The target is the XisI protein of cyanobacteria: MDRVNQYRQILRDFLQDFAADDPEAQLIFDEQRDRYLVMHNGWRNDYRIYGCAMQLDLIESKVWIQHNSTEIVIDRELVQRGIAPQDIVLGFRAPKVRERLAALQKNIGSKP

The starting design is a 68-residue minibinder: GPVNLEELYEKHPEILGLFFRDPEALAQFVENMKEQYNLDDEEITPETVFRLIAEHFNFDVDIEEILQ

In silico complex, binder last:
Amino acid sequence: MDRVNQYRQILRDFLQDFAADDPEAQLIFDEQRDRYLVMHNGWRNDYRIYGCAMQLDLIESKVWIQHNSTEIVIDRELVQRGIAPQDIVLGFRAPKVRERLAALQKNIGSKP
Amino acid sequence: GPVNLEELYEKHPEILGLFFRDPEALAQFVENMKEQYNLDDEEITPETVFRLIAEHFNFDVDIEEILQ
């Protein structure tokens, strides 16, 4: 299984595991565009529960964490499941912030 | 000082228990929200915690009534 297909399987398994413990969770996978969402849709007592719990995108062989309204530490979970840390992007950060962080990491990791 | 999330959870278990199994889950949610919205510890008040929950779960709640 190549790396991209391995990442797809990790994303599916991770979100399926989350939804197994959450009765209001609904999985929405667009595997042609590599968009992986879990939505909450239901009721807890008289409180309406509706919204995106997590969105993970696979873009150019990297996993983008686009949204997290849960208590899950998504990047840690994905690394434990076999996604390389350098292949994880915090998509909820502004592009300018991501560029600055990438430049700092390149300078730290650029030892000959 | 900083909000005590364990005390907050124990004061409002009928609301916070609907979304979080224990105070550690609530604390981790708050940490995730701080990172996502670039919030400081001083911005994390009891009111802010309930507003974050209400915004992300799209439900209506009277925060002033909960906190009185």

The site on XisI joins a strand surface bearing Y47, I49 and Y50 to a largely polar stretch from H67 to V73, with F92 nearby. All structures and outcomes here come from computation, so they are plausible but have not been measured. Each step edits the binder, starting from the best design so far.

What does I15R/Q36S/F57D do? I15 grazes target Y47, Q36 hydrogen-bonds to the backbone of target N68, and F57 rests on target I49 while pairing backbones with Y50.

Prediction: The edits are expected to reduce affinity, and no reliable pose emerges. Replacing hydrophobic side chains with charges may be costly, as may shortening Q36.

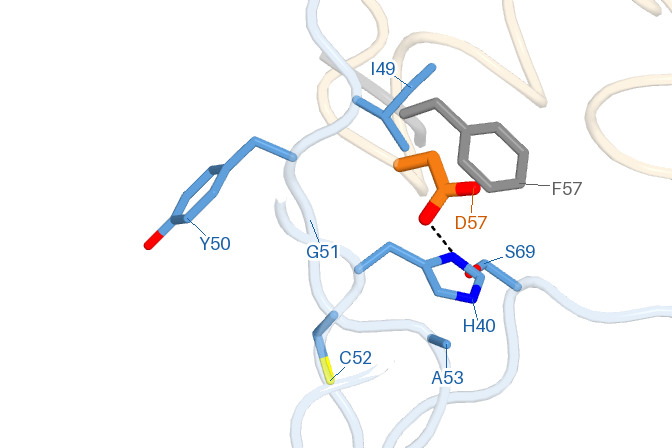
F57D near target I49 and Y50, with the old side chain gray, the new one orange and target residues blue. In every panel, a dashed line is a polar contact in that particular model; the text counts only contacts that most of the models share.

How does L18K/Q36N fare? L18 lies against target R44 and Y47, with a backbone hydrogen bond to R44, and Q36 touches target N68 and F92.

Prediction: Predicted affinity falls, and the binder's placement becomes uncertain. Asparagine may be too short to reach the target backbone, though the lysine could equally be responsible.

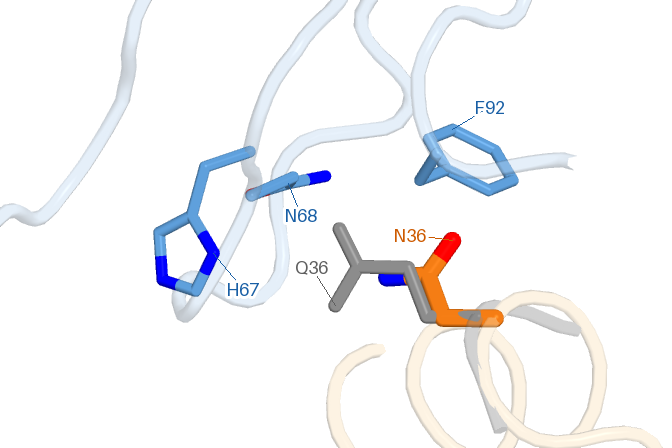
Q36N overlaid on the earlier pose, near target N68 and F92.

What about Q36E alone, at the glutamine that bonds to target N68?

Prediction: It is expected to hurt, leaving no convincing pose. Glutamate has nearly glutamine's shape, but its charged side chain cannot donate a hydrogen bond, which the target backbone probably needs.

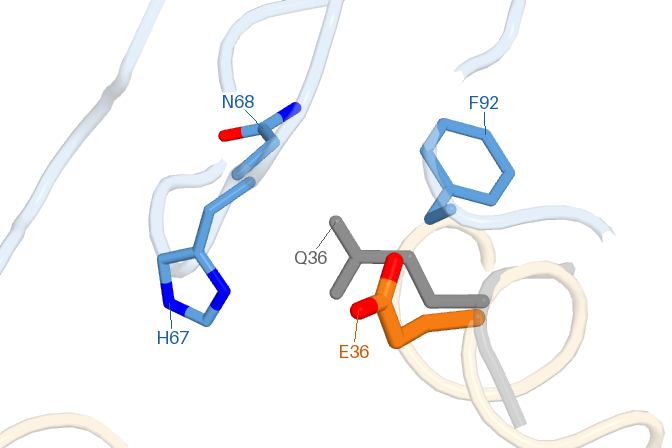
Q36E overlaid on the earlier pose, beside target H67, N68 and F92.

What follows from H56N, where the histidine leans on target S69?

Prediction: Predicted affinity rises, and the edit is kept. N56 still touches target S69 and now hydrogen-bonds to it and to H67, so a compact amide seems to suit this polar patch.

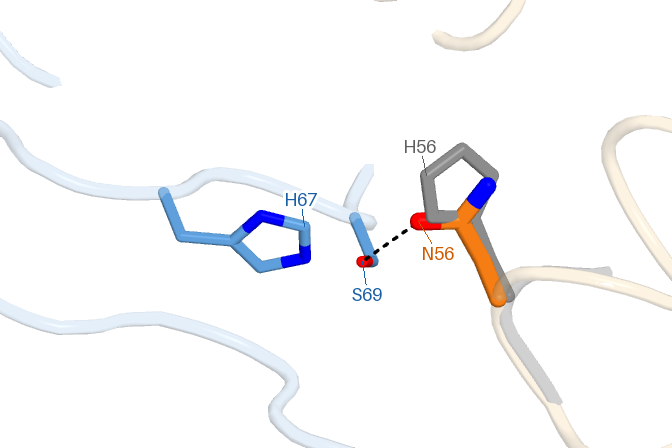
H56N with target H67 and S69.

Does E14D/A25S matter? E14 has no lasting target contact, and A25 touches target E71.

Prediction: Expected affinity holds about level, so neither edit is kept. D14 stays off the target, and the similarly small S25 meets target E71 as alanine does.

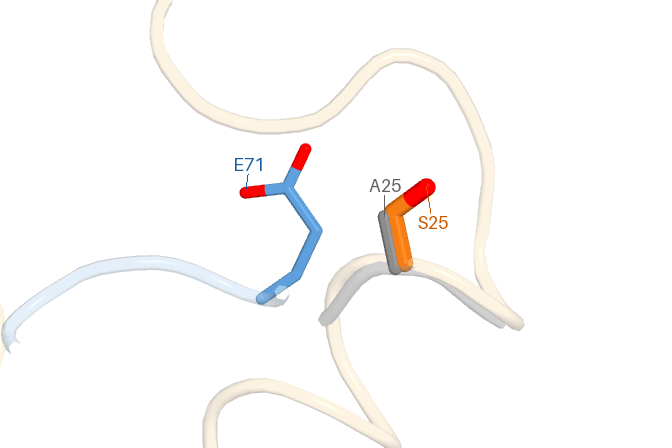
A25S beside target E71.

What happens with F29Y/F59M? F29 sits against target S69 and E71, and F59 against target Y47.

Prediction: The pair is expected to enhance affinity and carries forward. Y29 touches target S69, T70 and E71, while M59 stays on target Y47; binder N56 loses its bond to target H67. Tyrosine may suit the polar loop better, but either edit could supply the gain.

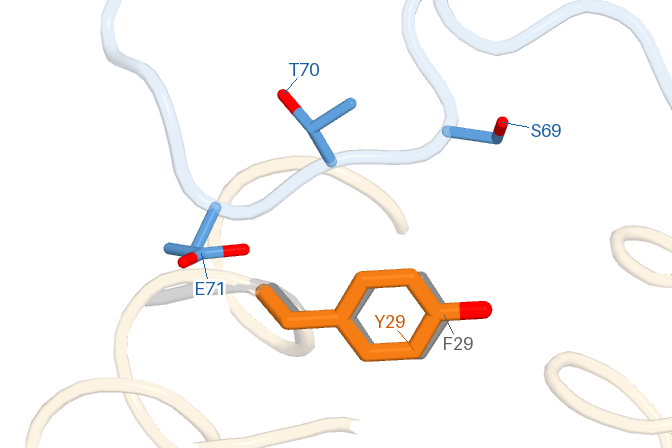
F29Y against target S69, T70 and E71.

And E6V/F19L/M33Q? E6 makes no steady contact, F19 rests on target I49, and M33 on target S69.

Prediction: Together they are expected to help, and all are kept. Q33 hydrogen-bonds to the backbone of target N68, L19 only brushes target R44 and I49, and V6 remains off the interface. Binder N58 now pairs backbones with target Y50, and M59 reaches target I49. The added hydrogen bonds plausibly contribute.

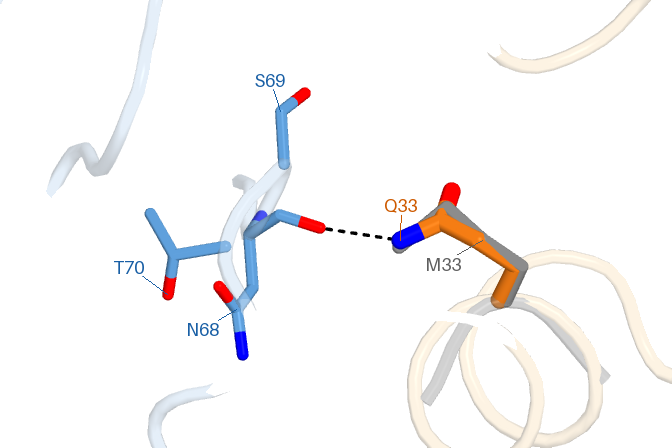
M33Q near target N68, S69 and T70.

Where does P13K/Q36E/N56H lead? P13 is off the interface, Q36 touches target H67 and F92 and bonds to N68, and N56 touches target S69.

Prediction: Predicted affinity falls sharply, with no dependable pose. This step repeats the unfavorable Q36E and undoes the favorable H56N, so both probably contribute.

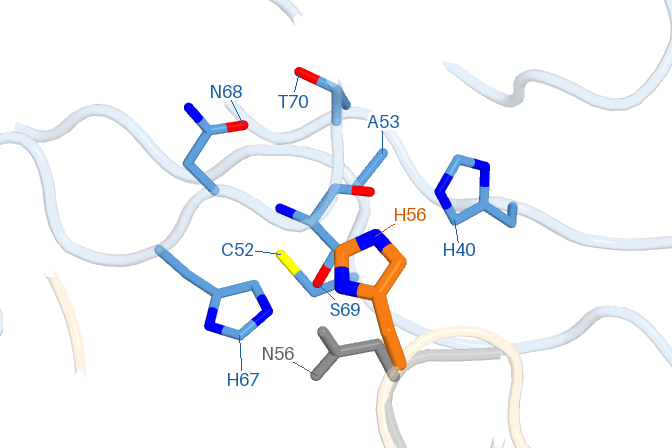
N56H overlaid on the earlier pose, near target H67 and S69.

What comes of A25S/E64P? A25 touches target E71, while E64 has no steady partner on the target.

Prediction: Modelled affinity is essentially unchanged, and the edits are dropped. S25 keeps the same contact and P64 gains none, again suggesting that serine is merely tolerated.

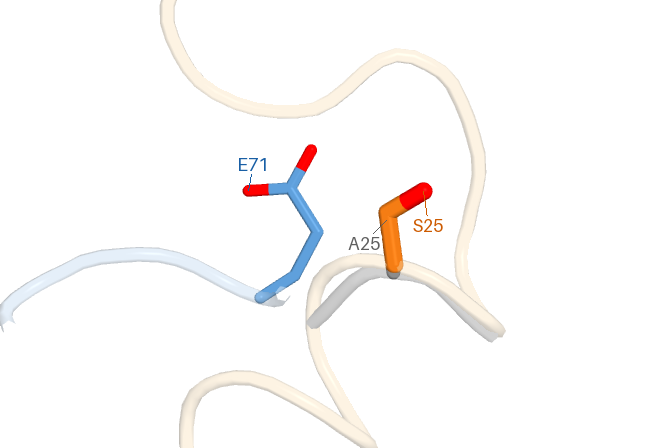
A25S next to target E71.

How about F20Y/E35Y/F57I? F20 grazes target E71. E35 touches target F92, has a backbone hydrogen bond with R93 and lies near the like-charged D75. F57 contacts target H40 and I49 and pairs with Y50.

Prediction: The set is expected to reduce affinity greatly. Y20 still grazes target E71, and Y35 meets target L90 and F92 without the R93 bond. I57 touches target Y47 and I49 but loses the Y50 pairing. Binder M59 leaves target Y47 and I49, and Q36 leaves target H67. Isoleucine, branched close to its backbone, may disturb the fit along the strand.

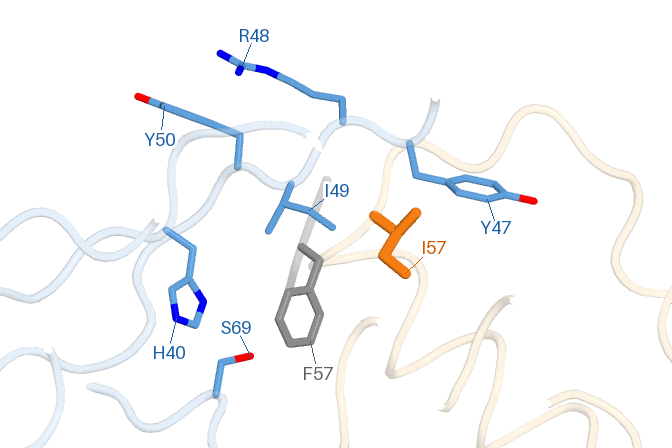
F57I among target H40, Y47, I49 and Y50.

What is the effect of L5F/E55K/V61L? Of the old residues, only V61 steadily touches the target, at Y47.

Prediction: Predicted affinity rises, making this the best design so far. L61 stays on target Y47, and F5 and K55 form no lasting contacts, so the contacts do not explain the gain.

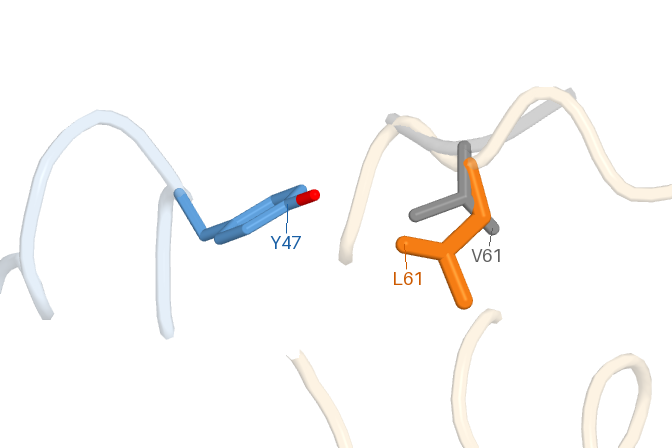
V61L beside target Y47.

How does L18N/N32V/F57W play out? L18 touches target N45 and Y47 and bonds to R44, N32 hydrogen-bonds to the backbone of target T70 and I72, and F57 meets target H40 and Y50.

Prediction: These edits are expected to hurt badly, and the binder has no clear placement. Valine cannot make asparagine's side-chain hydrogen bonds, a likely cost, though the other edits may share the blame.

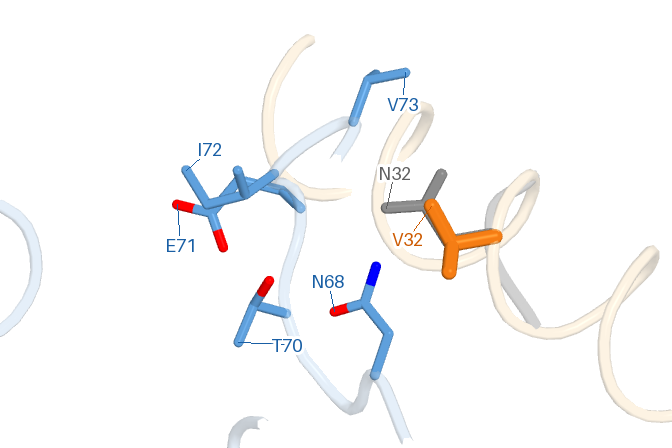
N32V overlaid on the earlier pose, near target T70 and I72.

What does F20I/A25I/F57I bring? F20 brushes target E71, A25 rests on it, and F57 contacts target H40 and pairs with Y50.

Prediction: Predicted affinity falls steeply, without a trustworthy pose. Both steps containing F57I fare poorly, which casts suspicion on it, although neither isolates it.

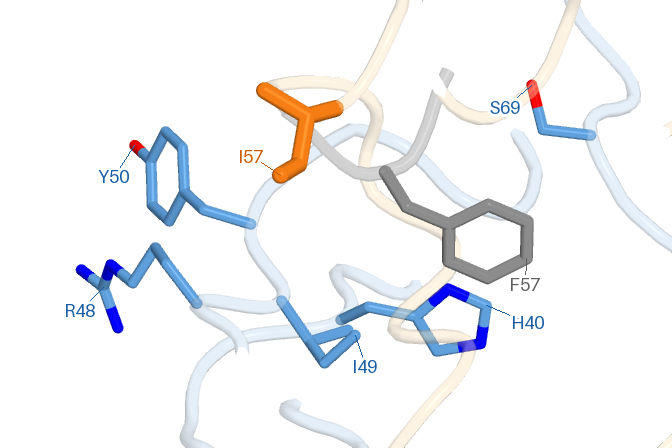
F57I overlaid on the earlier pose, by target H40, I49 and Y50.

What changes with A25K/M59W? A25 touches target E71, and M59 lies on target Y47 and I49.

Prediction: The pair is expected to reduce affinity. K25 touches target E71 without forming a salt bridge. W59 keeps methionine's contacts and adds target R48, hydrogen-bonding to its backbone. However, binder F57 and N58 lose their pairing with target Y50, and N56 its bond to target S69. The bulky ring may push its neighbors out of line.

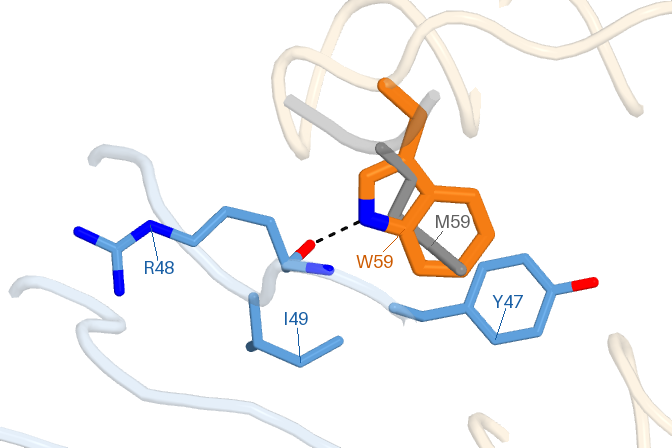
M59W with target Y47, R48 and I49.

How does Q36E behave in the current design, where Q36 touches target H67 and F92 and bonds to N68?

Prediction: It is expected to hurt severely, and no credible pose remains. The gains elsewhere apparently cannot make up for losing this amide.

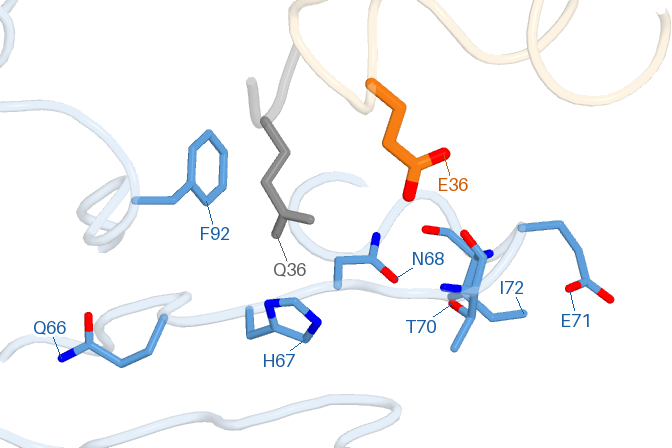
Q36E overlaid on the earlier pose, among target H67, N68 and F92.

What results from Q28S/F57W? Q28 lies against target E71 and V73, and F57 touches target H40 and pairs with Y50.

Prediction: Predicted affinity falls. S28 bonds to the backbone of target E71 but gives up V73. W57 keeps phenylalanine's contacts and adds target R44 and I49, and binder L18 also settles against R44. Meanwhile, N56 loses its bond to target S69. The losses may outweigh the added contacts.

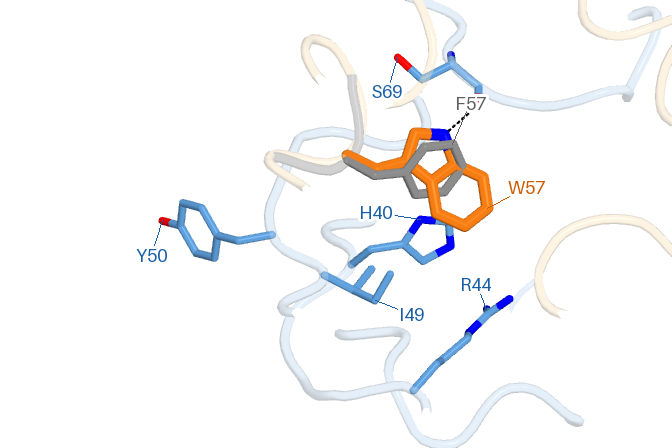
F57W near target H40, R44, I49 and Y50.

The best design overall carries L5F/E6V/F19L/F29Y/M33Q/E55K/H56N/F59M/V61L. Its interface is confidently modelled, and its predicted affinity is far above that of the start.

Its sequence is: GPVNFVELYEKHPEILGLLFRDPEALAQYVENQKEQYNLDDEEITPETVFRLIAKNFNMDLDIEEILQ

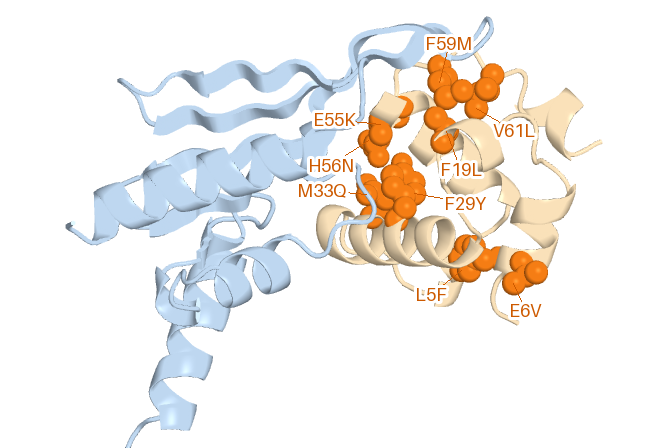
The final complex, with the target pale blue, the binder pale orange and side chains that differ from the start as orange spheres.

The predictions favor a binder that meets the target's polar stretch with neutral amides: N32 for the backbone of target T70 and I72, Q33 and Q36 for the backbone of target N68, and N56 for target S69. Single edits support Q36 and N56 most directly. Nearby, binder Q28 and Y29 cover target E71, and position 25 accepts alanine or serine.

Along the strand, the favored design pairs the backbones of F57 and N58 with target Y50 and surrounds target Y47 with the hydrophobic I15, L18, M59 and L61. The clearest thing to avoid is glutamate at binder position 36. Combined edits also argue, less firmly, against replacing F57 or N32, making position 18 polar, or adding tryptophans at 57 or 59, whose extra contacts can come at the expense of existing hydrogen bonds.